How does a small protein grip a surface made of short nonpolar side chains, exposed backbone and scattered charges? That is the problem posed by our target, a stress responsive A/B barrel domain from Paracoccus. Its largely helical site offers alanines, a proline and a leucine, alongside an arginine and several acidic residues. Our binder is a 94-residue minibinder. Every structure and outcome here comes from prediction rather than from experiment.

The target: MLRHIVMFNLKDGVARDDPRVDKAVRMIAALPDQIDSVVEAELGWDTSRKPHSLDYATLWKFHDAEGLARYSAHPAHLAVLEATRDIFDAKIADYLLTE

The starting design: QNYSDKNLPEWYKELVDVFAKLSSLVFIGKVESQEEFLKAFDELAKKYAKTEKAKEVAEKARKALEEAVKKGKSLMALLNTFISVMLEEYKKAQ

Predicted complex (target, then binder):
Amino acid sequence: MLRHIVMFNLKDGVARDDPRVDKAVRMIAALPDQIDSVVEAELGWDTSRKPHSLDYATLWKFHDAEGLARYSAHPAHLAVLEATRDIFDAKIADYLLTE
Amino acid sequence: QNYSDKNLPEWYKELVDVFAKLSSLVFIGKVESQEEFLKAFDELAKKYAKTEKAKEVAEKARKALEEAVKKGKSLMALLNTFISVMLEEYKKAQ
């Protein structure tokens, strides 16, 4: 199993209630139903608001690197990349699960 | 738009097979150079890009990959080049 984590910060000047933000988050939330290689997905806005907190977190599970690559090449995911490009900065971590 | 896997054109799914397997080889370290990348691309495209449209798009991708190799692009940039060609052709077909 492979864990894919994407953490987002809103770009400077982008408000949390910007309609583009709501649209992008809804598009992200739709991905598990559109992309067969997604084993699990968990999504959420940060509630802690600490100085080092990020804004929006997404956790994904795939069977392996091939599954992640299928997700990356999927048109639904590519549409998400376009929708997020101007409103979110992203940081990514990928690692193998021992089980 | 409805991007469900069952609604994707067969030619696109064939290229996703090529991309996913090639990306996996890069990720696990079995492809480590641009030369190995192009060789693996050619072998995988021959095996998985079976429709005429997939073969056409694979040829376009191969040319773009050659240009990127000549410019000294990284393996990750080569993967991005391939997926960019796939997406461009997908959008034209819609």
């Amino acid at each position: 199993m492979l864990r894919h984590i994407v953490m987002f910060n809103l770009k400077d000047g982008v408000a949390r209630d910007d309609p583009r933000v709501d649209k992008a988050v809804r598009m992200i939330a739709a991905l598990p139903d559109q992309i067969d290689s997604v084993v699990e997905a968990e999504l959420g806005w940060d509630t802690s608001r600490k100085p080092h907190s990020l804004d929006y977190a997404t956790l994904w599970k795939f069977h392996d690197a091939e599954g992640l690559a299928r997700y990356s090449a999927h048109p639904a995911h590519l549409a998400v990349l376009e929708a997020t490009r101007d409103i979110f900065d992203a940081k990514i971590a990928d690692y193998l699960l021992t089980e | 738009q409805n991007y469900s896997d069952k609604n994707l054109p067969e030619w696109y799914k064939e290229l996703v097979d090529v991309f996913a397997k090639l990306s996996s080889l890069v990720f696990i370290g079995k492809v480590e150079s641009q030369e190995e990348f192009l060789k693996a691309f050619d072998e995988l495209a021959k095996k998985y890009a079976k429709t005429e449209k997939a073969k056409e798009v694979a040829e376009k991708a191969r040319k773009a990959l050659e240009e990127a190799v000549k410019k000294g692009k990284s393996l990750m940039a080569l993967l991005n080049t391939f997926i960019s060609v796939m997406l461009e052709e997908y959008k034209k077909a819609q």

At the start, the binder meets the target through its N-terminal loop, helix 1 and helix 4. Each variant mutates the current lead and is compared with it.

## Variant 1: a lysine on helix 1

Lys21→Ala leaves predicted affinity essentially unchanged. The lysine forms a salt bridge with the target's Glu66 but also sits near the positive Arg70. Alanine gives up both, so the attraction and repulsion may roughly cancel. We keep the lysine.

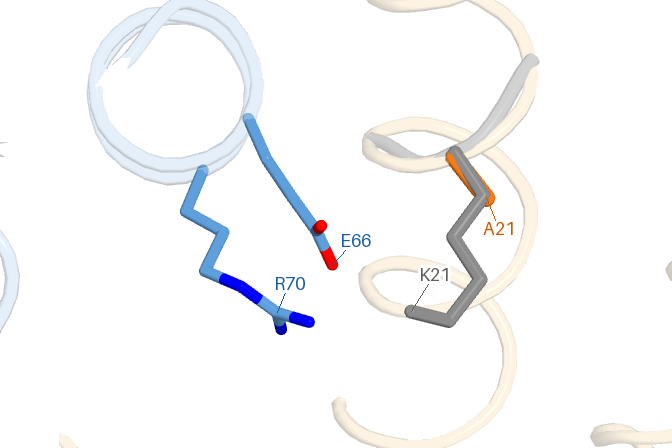
Lys21→Ala beside the target's Glu66 and Arg70, with the old side chain gray, the new one orange and target residues blue. These views use one predicted model apiece and draw its polar contacts as dashes; some don't hold up in repeat predictions, and the text doesn't count them.

## Variant 2: three separate regions

Asp5→Glu/Asp17→Ser/Tyr90→Leu ranks far lower, with no reliable docking. In the lead, the loop residue Asp5 hydrogen-bonds to the target's His74 and the backbone of Gln34 and Asp36. Asp17, on helix 1, forms a salt bridge with the target's Arg70, and Tyr90, on helix 4, rests against its Pro75. With all three altered, we cannot assign blame.

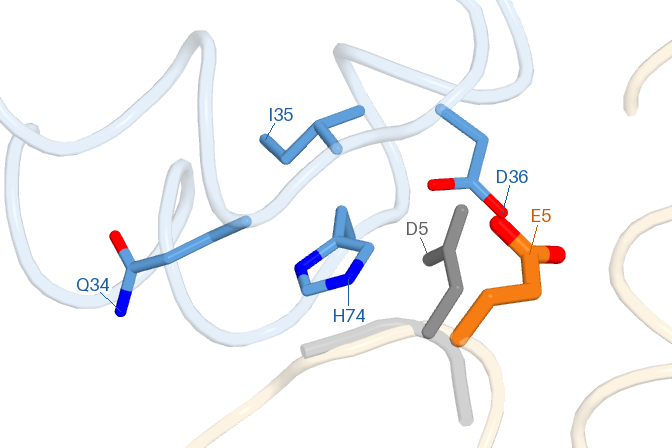
Asp5→Glu with the target's Gln34, Ile35, Asp36 and His74.

## Variant 3: an aromatic at position 17

Asp17→Trp is expected to reduce affinity. Tryptophan lies against the target's Arg70, but the salt bridge is gone, and the binder's Phe27 loses touch with the target's Ala65. Packing seems a poor substitute for charge pairing here.

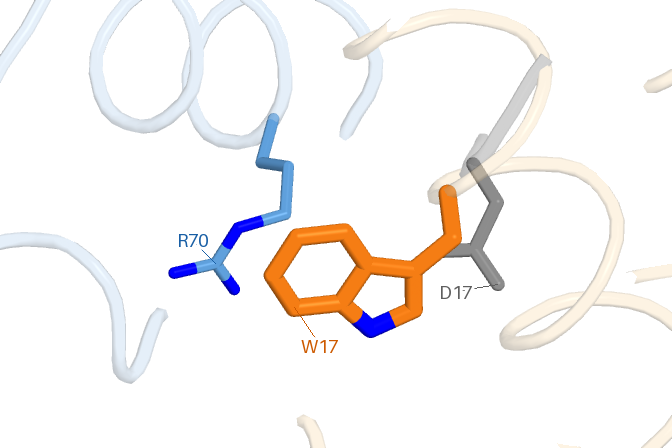
Asp17→Trp next to the target's Arg70.

## Variant 4: helices 1 and 4

Val16→Ala/Asp17→Gln/Ile83→Leu brings a large predicted loss. In the lead, Val16 and Asp17 both engage the target's Arg70, while Ile83 fits against its Ala73 and Leu78. The variant has no dependable binding mode. Lost bulk, lost charge and altered branching could each contribute.

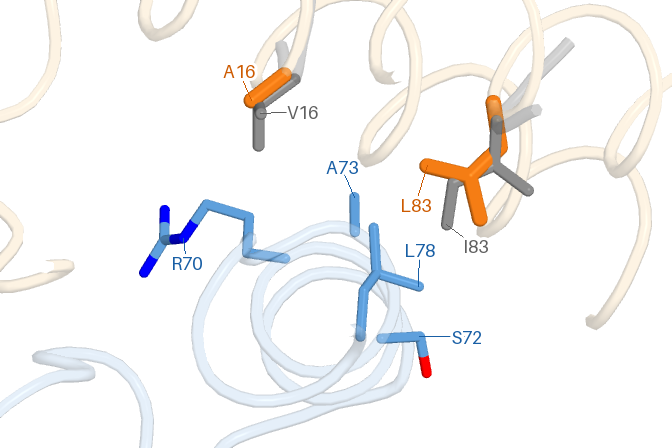
Ile83→Leu and Val16→Ala with the target's Arg70, Ser72, Ala73 and Leu78.

## Variant 5: reversing a charge

Asp17→Lys ranks far below the lead. This mutation alone leaves the complex without a trustworthy arrangement, plausibly because a positive side chain replaces the negative partner of the target's Arg70.

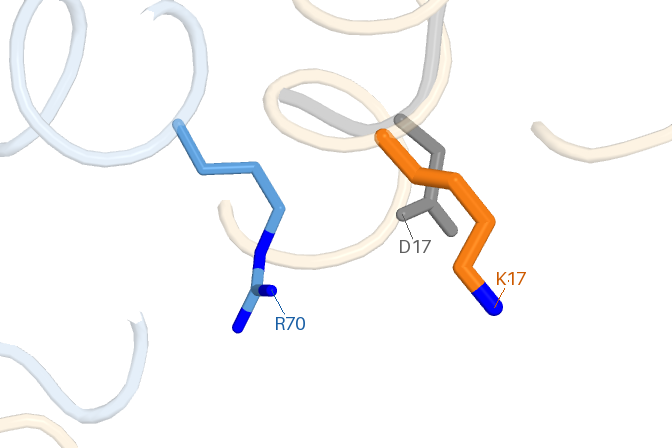
Asp17→Lys beside the target's Arg70.

## Variant 6: a serine and two basic residues

Asp5→Ser/Asp17→Lys/Leu87→Arg is expected to reduce affinity sharply, and its placement is uncertain. It shortens the loop's hydrogen-bonding side chain and puts a charge where Leu87, on helix 4, meets the target's Leu78. Since Asp17→Lys is so costly alone, we learn little about the other two. The starting design remains the lead.

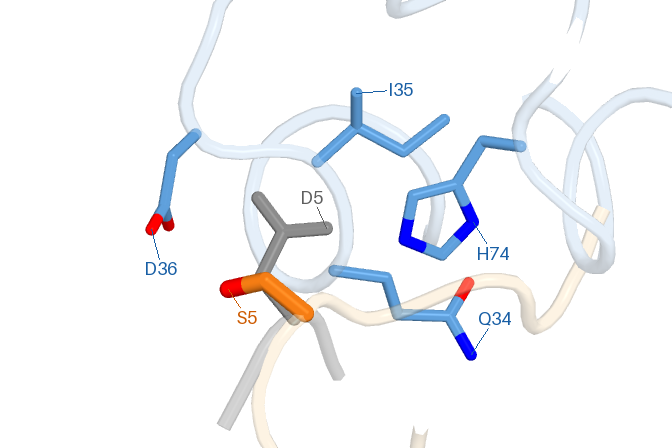
Asp5→Ser, with the variant laid onto the earlier design's pose, near the target's Gln34, Ile35, Asp36 and His74.

## Variant 7: position 76 on helix 4

Met76→Asp gives a predicted gain and becomes the current lead. Neither side chain touches the target consistently, so the contacts do not explain it. An effect on the binder's own helix or overall charge is possible.

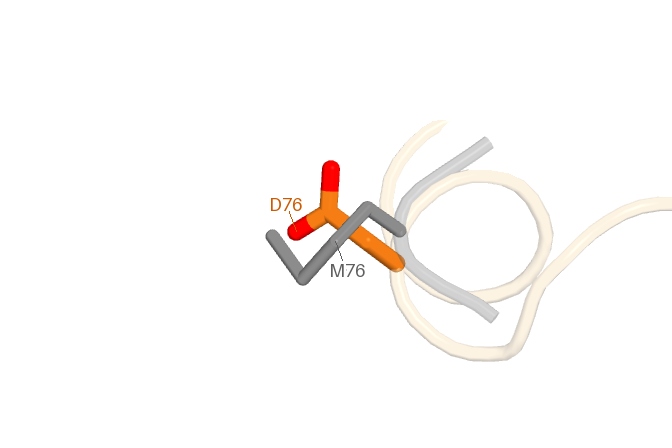
Met76→Asp, with no target residue close enough to be drawn.

## Variant 8: a larger ring at position 12

Tyr12→Trp ranks much lower. On helix 1, the tyrosine covers the target's Pro75 and hydrogen-bonds to the backbone of Ala73. Tryptophan keeps only the proline contact. The binder's Ile83 also parts from the target's Leu78, and its Lys91 loses a salt bridge with Glu82, suggesting that the larger ring disturbs the fit.

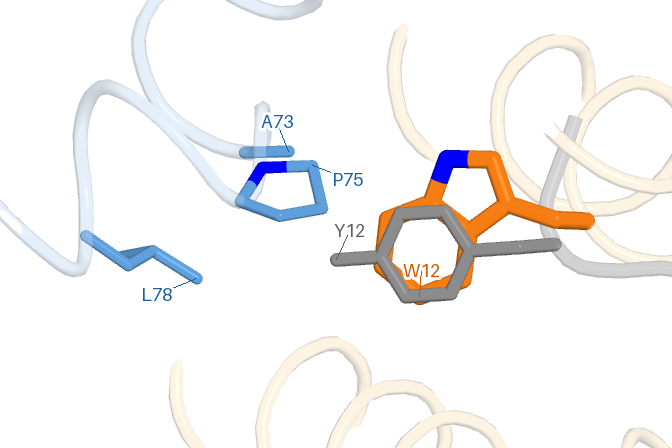
Tyr12→Trp with the target's Ala73, Pro75 and Leu78.

## Variant 9: position 17 in a new background

Asp17→Lys, now alongside Asp76, is a predicted loss, though milder than before. The complex holds together, but the lysine finds no lasting partner. Although the binder's Ala20 picks up the target's Ala69, that apparently cannot make up for the salt bridge to Arg70.

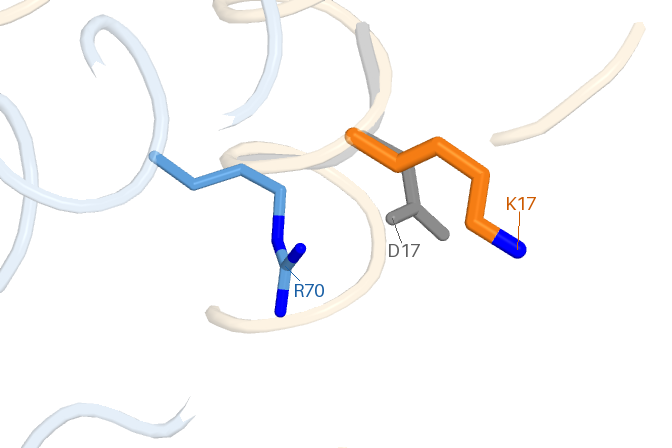
Asp17→Lys and the target's Arg70.

## Variant 10: removing a methyl group

For Ala20→Gly, the predicted loss is large. The alanine, on helix 1, nestles against the target's Glu66 and Arg70, whereas glycine only grazes Glu66 and Ala69. Glycine also tends to destabilize helices, so both packing and rigidity may suffer.

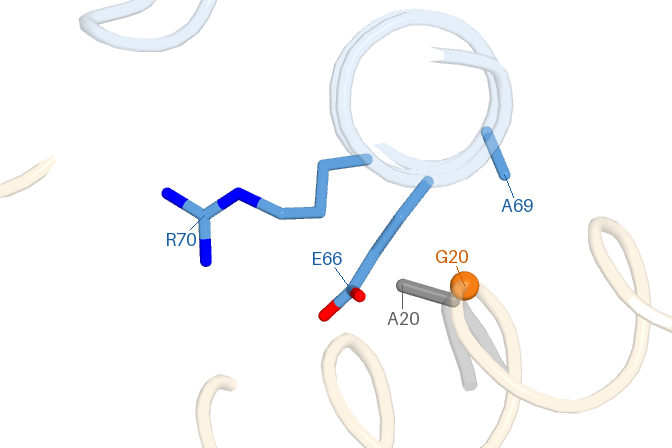
Ala20→Gly with the target's Glu66, Ala69 and Arg70.

## Variant 11: an aromatic on helix 4

Leu87→Tyr is expected to enhance affinity greatly. Leucine reaches only the target's Leu78. Tyrosine spans Pro75, Leu78 and Glu82, and hydrogen-bonds to that glutamate, while the binder's Tyr3 gains contact with the target's Ala79. The broad ring seems to cover surface that leucine leaves open. This is our new lead.

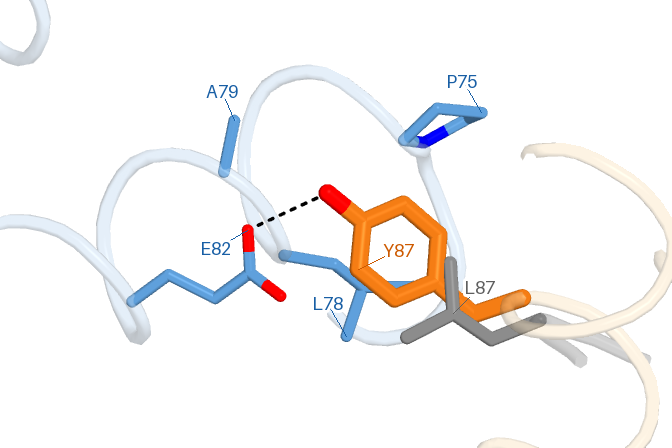
Leu87→Tyr with the target's Pro75, Leu78, Ala79 and Glu82.

## Variant 12: the hydroxyl at position 90

Tyr90→Phe ranks about level with the lead. Either ring rests on the target's Pro75, so the hydroxyl appears dispensable. The binder's Tyr3 slips off the target's Ala79 at no evident cost. Tyr90 stays.

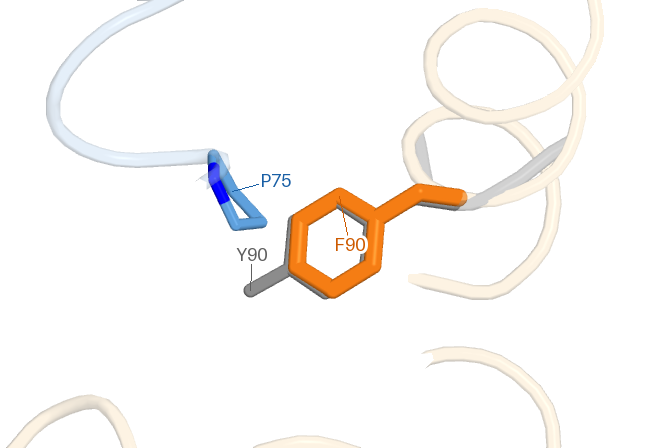
Tyr90→Phe beside the target's Pro75.

## Variant 13: helices 1 and 2

Ser24→Val/Phe27→Glu/Gln34→His ranks higher and is carried forward. In the lead, Ser24 on helix 1 has no persistent contact, whereas valine sits against the target's Ala65 and Glu66. Glu27 merely brushes Ala65, which phenylalanine packed against. The binder's position 34, on helix 2, stays off the interface, and its Tyr3 gains contact with the target's own Gln34. Valine's packing is a tempting explanation, but no variant isolates it.

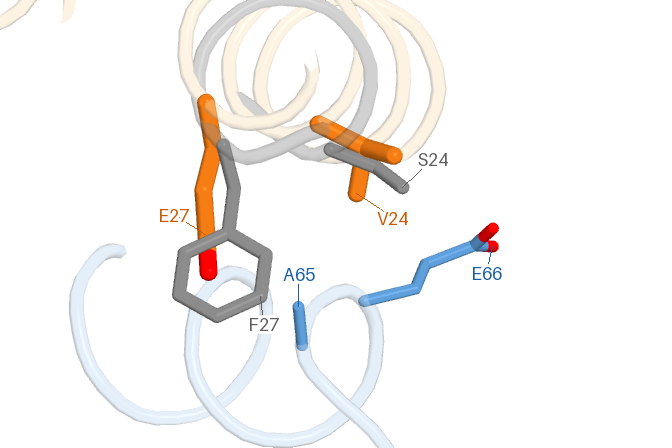
Ser24→Val and Phe27→Glu with the target's Ala65 and Glu66.

## Variant 14: position 12 in a new background

With Tyr12→Trp, we again see a large predicted loss. The contact with the target's Pro75 survives, and the hydrogen bond to its Ala73 backbone disappears. This time the other contacts hold, which points to a problem at position 12 itself.

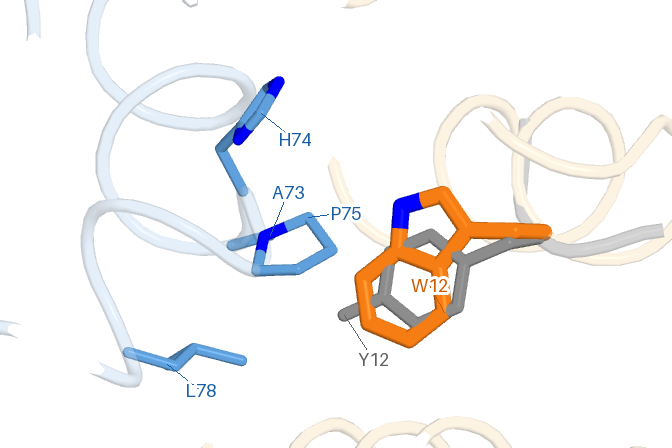
Tyr12→Trp with the target's Ala73, His74, Pro75 and Leu78.

## Variant 15: the hydroxyl at position 87

Tyr87→Phe makes no appreciable difference to predicted affinity. In the current lead, the tyrosine hydrogen-bonds to the target's Glu82 and Ala79 backbone. Phenylalanine loses both bonds but still covers Pro75, Leu78 and Glu82. We can infer that the ring supplies most of the benefit. The lead keeps Tyr87.

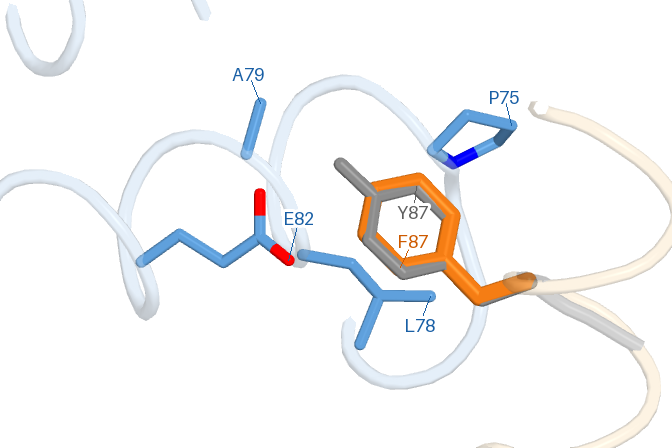
Tyr87→Phe with the target's Pro75, Leu78, Ala79 and Glu82.

## Variant 16: the hydroxyl at position 12

Tyr12→Phe is expected to reduce affinity, and is not adopted. The ring still meets the target's Pro75, but the bond to its Ala73 backbone is lost, as is the contact between the binder's Tyr3 and the target's Gln34. Both replacements for Tyr12 forfeit that bond, so it probably matters, and tryptophan's bulk may explain its steeper penalty.

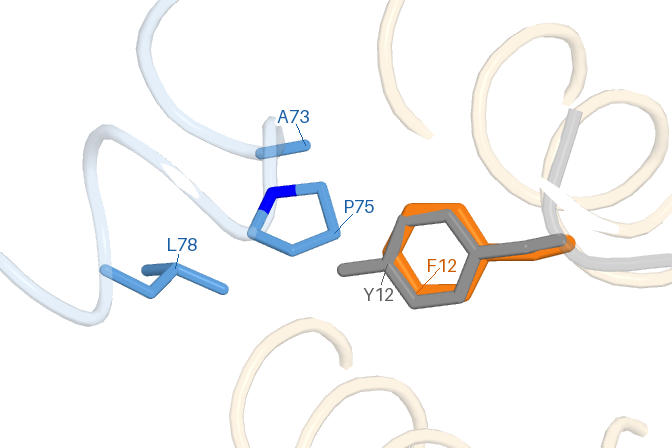
Tyr12→Phe with the target's Ala73, Pro75 and Leu78.

## What the target asks for

The best design is variant 13, which carries Ser24→Val/Phe27→Glu/Gln34→His/Met76→Asp/Leu87→Tyr. It ranks far above the start, and its interface is predicted with confidence.

Its sequence: QNYSDKNLPEWYKELVDVFAKLSVLVEIGKVESHEEFLKAFDELAKKYAKTEKAKEVAEKARKALEEAVKKGKSLDALLNTFISVMYEEYKKAQ

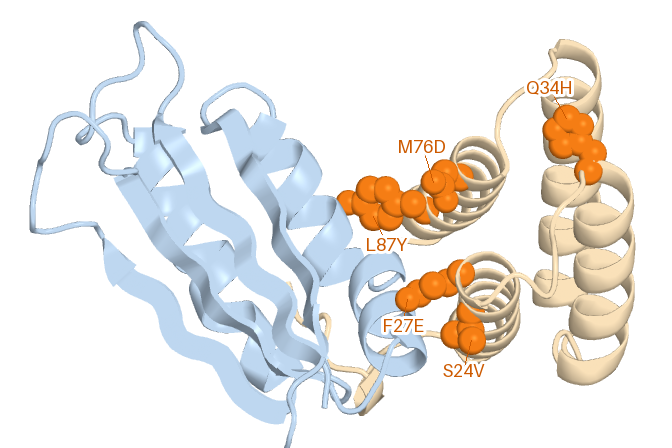
The whole final complex, with the target pale blue, the binder pale orange and side chains that differ from the start as orange spheres.

The predictions favor a binder that surrounds the target's Pro75 with aromatic rings. Position 12 prefers tyrosine, whose hydroxyl reaches the target's backbone, while tyrosine and phenylalanine serve equally at 87 and 90. Facing the target's Arg70, they favor aspartate at 17, with a small alanine at 20 packed close by.

The binder's Tyr3, Asp5, Leu8, Val16, Phe19, Ile83 and Lys91 also line the modelled interface, though none is tested alone. Val24 is favored only as part of a trio, Asp76 helps for unexplained reasons, and the salt bridge from Lys21 appears optional. The substitutions to avoid, by these predictions, are lysine or tryptophan at 17, glycine at 20, and phenylalanine or especially tryptophan at 12.